Scientist: The target is an ArnR1-like winged helix-turn-helix domain-containing protein: MMEEQLKVLKAMSEITSRVDMNTFAHKVGIDTSQTLQCMQELVSSGFIKKVGGGYAITKKGQIILKAIKPLQKENEFHFYTGLGKPTGFSAESLKDFYEIVKRVAPESLDFHLYRGDFENWSIAVLKDATIAKEIASLKVECIKGEELRQRILKAIATRYGF

The starting binder is a nanobody, with both chains numbered sequentially: DVQLVESGGGLVQPGGSLRLSCAASGFTISDYTMGWFRQAPGKEREFIGTIYLVGGNKWYAVSEKGRFTISRDNSKNTLYLQMNSLRPEDTAVYYCARLPPNGFDHYGAYWGQGTLVTVSS

The predicted pose of the binder on its target:
């Protein structure tokens, strides 16, 4: 469901002029009725909106498009559990980061949060001060472990519509 | 080209203080996470601390907390390490580094050439 919605949203971001629905669906690689269903779901979720006789990508939609973009190698997030203790997980996009947060040892989340790595990465790489402030508040609340995992996942899912 | 040039090392007596400087060129230090490391003779390079781009937040390895302070002067594009209450075991080559955004990573750091600090009577 989300994967097809992201394909439709990405295709919308790449077009420079209006095209008919059949031409657009062909570019996406799914049939016209599935494309329309994805567009209705994207409107429902607030990623696009109806404007005049067409659609426009909302601010929320632009944010998620940036979040799925592959990162340059130097901007990847490498997960550790402590100084010199790599986990072997590396996030190559924000979507990838979200999936790793589901699985990584809770000690890694504690290490990176309380060191300030997550909030710094959010600003330096994601350019998203809103998510950085939300993550920083978890440190002030002294949240750790599995509760921290769930709070990070909720913050990202709410912000980016995962 | 990214370059980092450390200076301010030298001979100092135990209990003394020293401030190291790291002049950066080829990039703006306020756009990056920066750190200090040291390498004593016969030992592996040791992490001292990090200054993050977000709010100038700082993190220090436990062994160095309270004696060392990282700061930067963005107008001079320069990173500093203030070292107080120096001990003979602080004798090392001190390196500044431009770090990956997670503030700790061997993979993508850019290193200076180092400056020698000798703490001896």
């Amino acid at each position: 469901m989300m994967e097809e919605q992201l394909k439709v949203l990405k295709a919308m971001s790449e077009i420079t002029s209006r095209v008919d629905m059949n031409t657009f669906a062909h570019k996406v690689g799914i049939d016209t009725s599935q494309t329309l269903q994805c567009m209705q779901e994207l409107v429902s979720s607030g990623f696009i909106k109806k404007v005049g006789g067409g659609y426009a990508i909302t601010k929320k939609g632009q944010i998620i498009l940036k979040a799925i973009k592959p990162l340059q190698k130097e901007n990847e997030f490498h997960f550790y559990t402590g100084l010199g203790k790599p986990t072997g997980f590396s996030a190559e996009s924000l979507k990838d980061f979200y999936e790793i947060v589901k699985r990584v040892a809770p000690e890694s989340l504690d290490f990176h949060l309380y060191r300030g790595d997550f909030e710094n990465w959010s600003i330096a790489v994601l350019k998203d001060a809103t998510i950085a402030k939300e993550i920083a508040s978890l440190k002030v609340e002294c949240i750790k472990g599995e509760e921290l995992r769930q709070r990070i996942l909720k913050a990202i899912a709410t912000r980016y519509g995962f | 080209d990214v370059q980092l040039v450390e200076s301010g090392g030298g001979l100092v007596q135990p209990g003394g203080s020293l401030r190291l400087s790291c002049a950066a060129s080829g990039f703006t230090i306020s756009d990056y996470t920066m750190g200090w490391f040291r390498q004593a003779p016969g030992k592996e390079r040791e992490f001292i601390g990090t200054i993050y781009l977000v709010g100038g937040n700082k993190w220090y390895a436990v062994s160095e907390k309270g004696r060392f302070t990282i700061s930067r002067d963005n107008s001079k594009n320069t990173l500093y390490l203030q070292m107080n209450s120096l001990r003979p075991e602080d004798t090392a080559v001190y390196y500044c580094a431009r770090l990956p955004p997670n503030g700790f990573d061997h993979y993508g750091a850019y290193w200076g050439q180092g400056t020698l600090v000798t703490v001896s009577s």

All structures and outcomes here are computed predictions about the interface, not measurements.

What does Phe104Arg do? This CDR3 ring rests against the target's Tyr80, Leu83 and Arg115.

Colleague: Predicted affinity falls. The arginine keeps target Tyr80 and hydrogen-bonds to His78, but loses Leu83 and Arg115. A positive charge probably suits this partly hydrophobic, partly positive patch poorly.

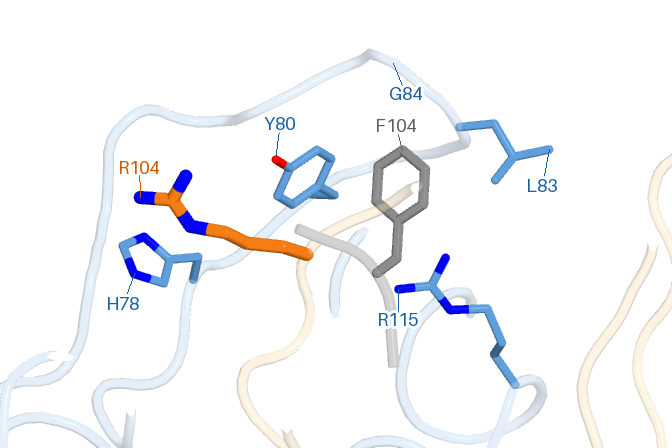
Phe104Arg near His78, Tyr80, Leu83 and Arg115, with the old side chain gray, the new orange and target residues blue. Here and below, any dashes link polar atoms that lie close in one sampled model; only those that persist from model to model count as bonds in the text.

Scientist: And Pro101Ser + Tyr107Ser? The proline touches target Trp121 and Val125 and bonds to Asn120 through its backbone, while the tyrosine meets His78.

Colleague: That variant ranks far lower, with no reliable binding position. Small polar serines may surrender nonpolar contact and loop rigidity, though neither can be blamed alone.

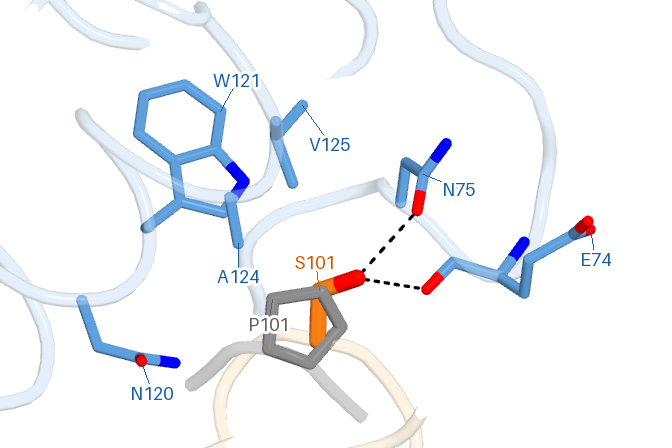
Pro101Ser beside target Asn120, Trp121 and Val125.

Scientist: What about Asn102Trp? The asparagine contacts target Phe77 and bonds to the backbone of His78.

Colleague: Predicted binding is greatly reduced, and the nanobody's placement becomes uncertain. The indole may be too large for this site.

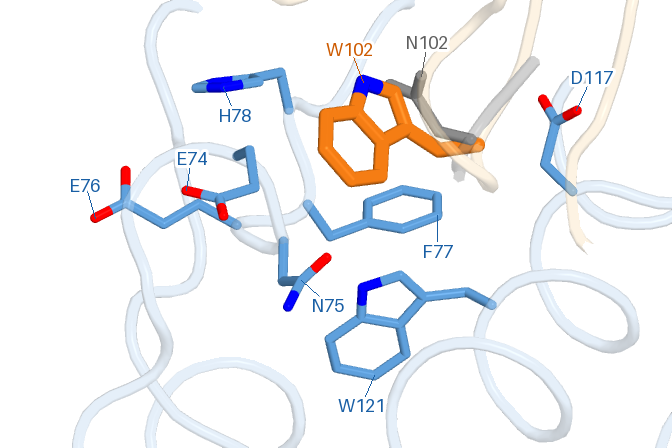
Asn102Trp beside target Phe77 and His78.

Scientist: In CDR2, Tyr52 lies along target Arg115, Gly116 and Asn120, bonding to Asp117 and the Arg115 backbone. How does Tyr52Ile fare?

Colleague: It ranks far lower, and no dependable complex emerges. Isoleucine has neither the flat ring nor the hydroxyl, and both plausibly matter.

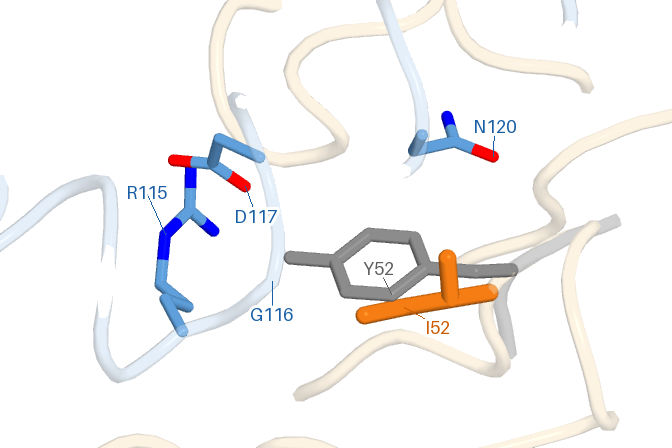
Tyr52Ile with target Arg115, Gly116, Asp117 and Asn120.

Scientist: Take Trp59Leu + Pro101Asn. The tryptophan covers target Leu83 and Arg115, and the proline meets Asn120, Trp121 and Val125.

Colleague: Predicted affinity falls sharply, leaving no trustworthy arrangement to inspect. Lost aromatic surface, a looser CDR3 or both could be responsible.

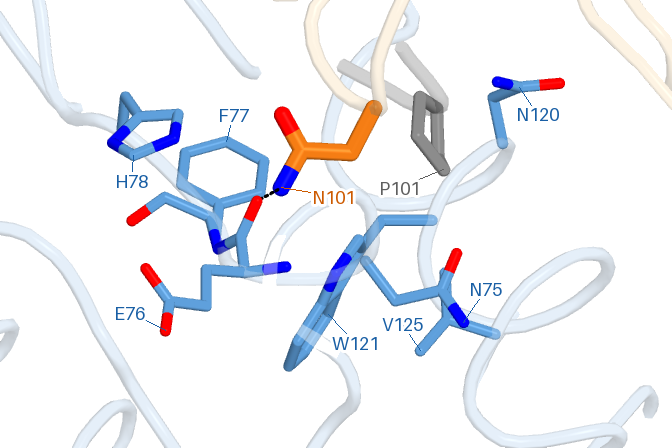
Pro101Asn near target Asn120, Trp121 and Val125.

Scientist: What of Gly55Tyr + Phe104Gly + Asp105Pro? Only the phenylalanine has steady target contacts, with Tyr80, Leu83 and Arg115.

Colleague: Predicted binding is improved, and this becomes the parent. Gly104 only grazes the target, but Pro105 takes over target Tyr80 and Leu83, while binder Tyr55 finds no steady partner. Glycine and proline may reshape the loop favorably, although the three substitutions cannot be separated.

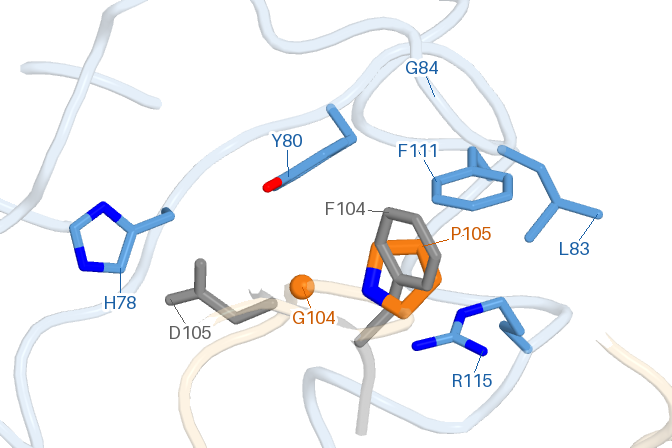
Phe104Gly + Asp105Pro near target Tyr80, Leu83 and Arg115.

Scientist: On that parent, what does Leu53Gln + Tyr107Phe do? The leucine brushes target Asn120, Ile123 and Ala124, and the tyrosine rests on His78.

Colleague: The variant ranks lower. Gln53 contacts target Ala124, but Phe107 hardly reaches target His78. Removing the hydroxyl, or putting an amide on a nonpolar stretch of helix, might be the cost.

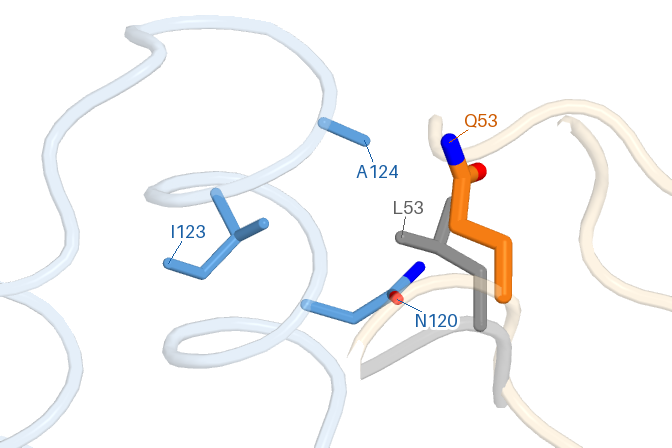
Leu53Gln beside target Asn120, Ile123 and Ala124.

Scientist: And Asn102Asp? The asparagine now lies against target His78, with a hydrogen bond between their backbones.

Colleague: Predicted affinity rises, so the substitution is carried forward. Asp102 touches target Phe77 and bonds to both the backbone and side chain of His78. Binder Thr50 gains a bond to target Arg115, though binder Pro105 loses its contacts. The carboxylate probably offers a better hydrogen-bond acceptor at nearly the same size.

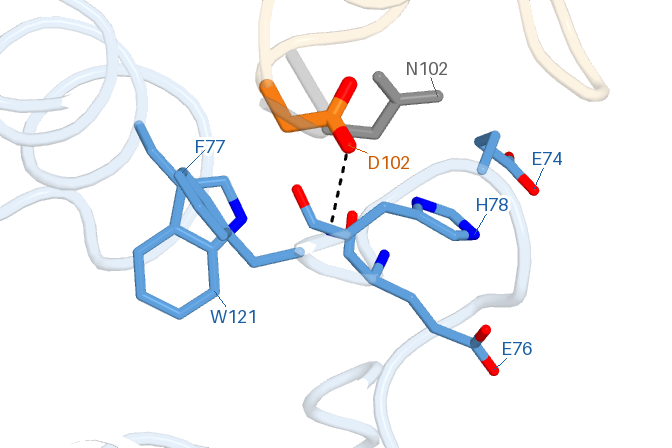
Asn102Asp with target Phe77 and His78.

Scientist: What happens with Tyr55Asp + Asp102Asn? The tyrosine skims target Glu119, while the aspartate holds Phe77 and His78.

Colleague: Predicted binding is much reduced. Asn102 loses target Phe77 and the bond to the His78 side chain, and binder Asp55 has no steady contact. The reversal likely explains part of this, and repulsion from target Glu119 may add to it.

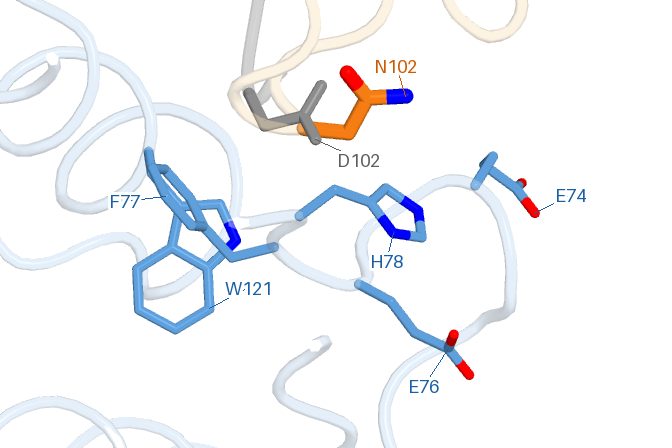
Asp102Asn with target Phe77 and His78.

Scientist: How about Tyr52Ala? That tyrosine still bonds to target Arg115 and Asp117 and lies over Gly116 and Asn120.

Colleague: It ranks far below the parent. Alanine only just reaches target Asn120, and binder Thr50 and Leu53 lose hydrogen bonds too, suggesting that the ring also positions its neighbors.

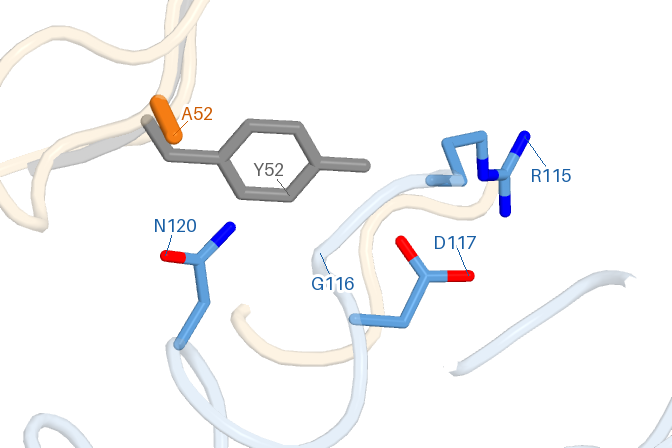
Tyr52Ala with target Arg115, Gly116, Asp117 and Asn120.

Scientist: Consider Thr33Ser + Lys58Thr. The CDR1 threonine bonds to target Asn120, and the lysine has no lasting contact.

Colleague: Predicted affinity falls. Serine keeps the bond and Thr58 stays off the target, so the local contacts don't explain it. Elsewhere, binder Phe47, Pro101 and His106 lose some packing.

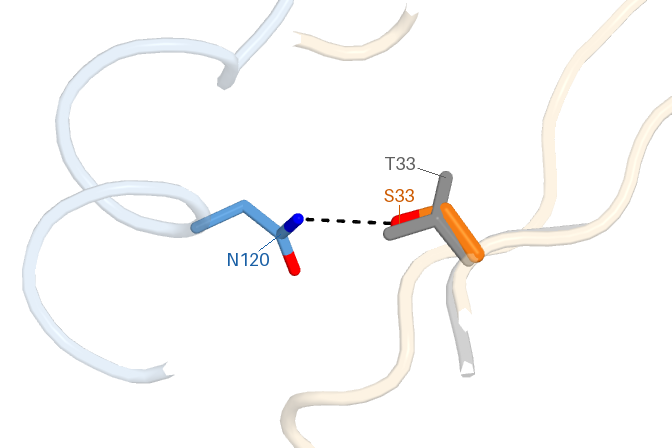
Thr33Ser beside target Asn120.

Scientist: What does Pro101Val do alone? Here the proline touches target Ala124 and Val125, with its backbone bonded to Asn120.

Colleague: There is a large fall in predicted affinity. Valine adds contact with target Asn75 and Trp121, yet the backbone bond disappears. Proline's constrained geometry seems to matter more than extra packing.

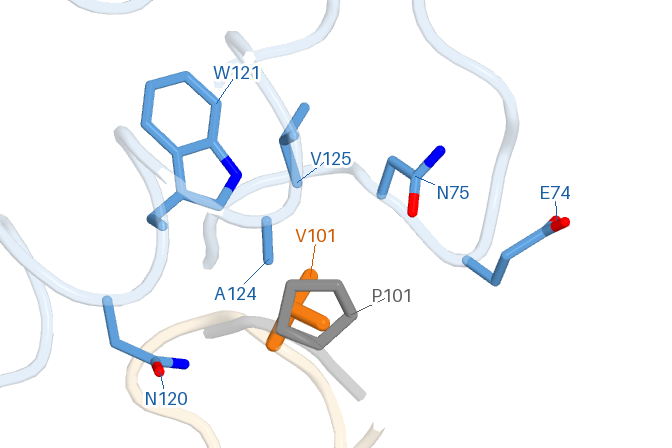
Pro101Val among target Asn75, Asn120, Trp121, Ala124 and Val125.

Scientist: And Tyr52Trp + Leu53Ile? The tyrosine bonds to target Arg115 and Asp117, and both residues lean on Asn120.

Colleague: This pair ranks lower. Tryptophan preserves the ring's packing without its hydrogen bonds, while isoleucine keeps a backbone bond to target Asn120 but loses the packing. Either loss could contribute. Retaining a ring may explain why the drop is milder than with Tyr52Ala.

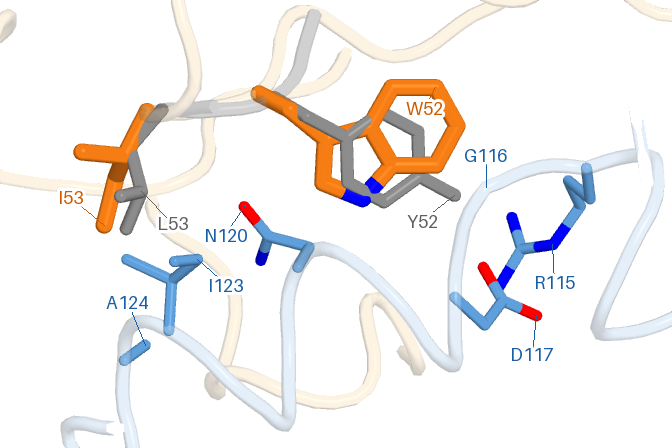
Tyr52Trp + Leu53Ile near target Arg115, Asp117 and Asn120.

Scientist: What about Tyr52Arg + Trp59Ser + Gly103Leu? All three original residues engage target Arg115, the glycine through its backbone.

Colleague: Predicted binding is severely reduced, and the nanobody cannot be placed with confidence. Charge repulsion, lost aromatic packing and crowding at the glycine site are all possible causes.

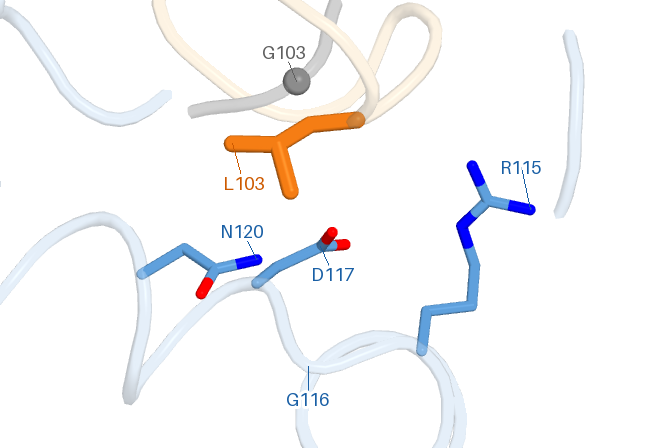
Gly103Leu near target Arg115, Gly116 and Asp117.

Scientist: How does Thr33Leu + Pro101Gly fare? Both original residues hydrogen-bond to target Asn120.

Colleague: It ranks far lower, without a credible docked arrangement. Leucine has no hydroxyl to offer and glycine may loosen the loop, but their shares are unknown.

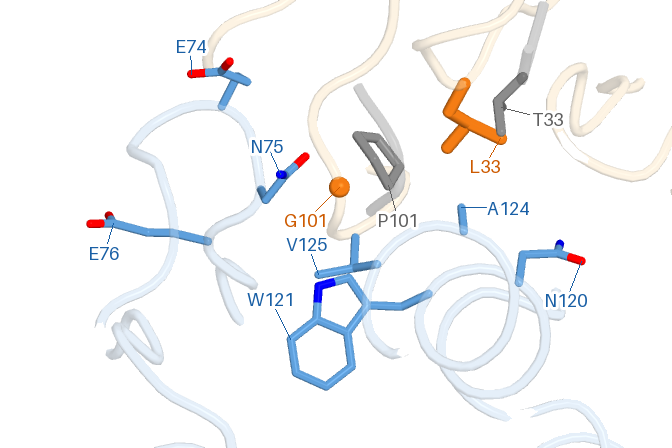
Thr33Leu + Pro101Gly near target Asn120, Ala124 and Val125.

Scientist: And Gly104Met + Pro105Asp? Neither residue steadily touches the target in this parent.

Colleague: Predicted affinity rises, and both substitutions are kept. Met104 settles against target Tyr80, Phe111 and His112. Binder Asp105 has no steady contact, while Tyr107 gains packing and a bond with target His78. The flexible, nonpolar methionine plausibly fits this aromatic patch, though removing the proline may also help.

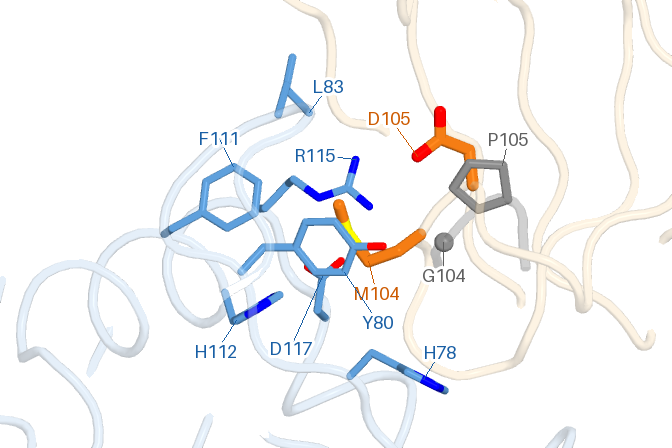
Gly104Met + Pro105Asp near target Tyr80, Phe111 and His112.

Scientist: Which variant is best overall?

Colleague: That one, which ranks far higher than the start and has a confidently predicted interface. Its net changes are Gly55Tyr + Asn102Asp + Phe104Met: DVQLVESGGGLVQPGGSLRLSCAASGFTISDYTMGWFRQAPGKEREFIGTIYLVYGNKWYAVSEKGRFTISRDNSKNTLYLQMNSLRPEDTAVYYCARLPPDGMDHYGAYWGQGTLVTVSS

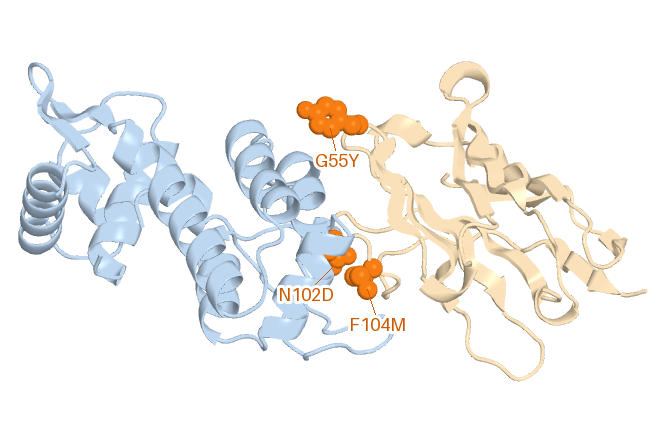
The final complex, with the target pale blue, the binder pale orange and side chains that differ from the start as orange spheres.

Scientist: So what does this target want from a binder?

Colleague: The predictions favor hydrogen bonds to target Arg115, Asp117, Asn120 and His78, surrounded by fitted packing. On the binder, the clearest preferences are tyrosine's ring and hydroxyl at 52, a rigid proline at 101 and a compact carboxylate at 102. With less direct support, they favor a flexible nonpolar side chain at 104 and keeping Thr33, Leu53, Trp59, Gly103 and Tyr107. They disfavor shrinking 52, replacing the proline at 101, adding bulk at 102 and placing a positive charge at 104.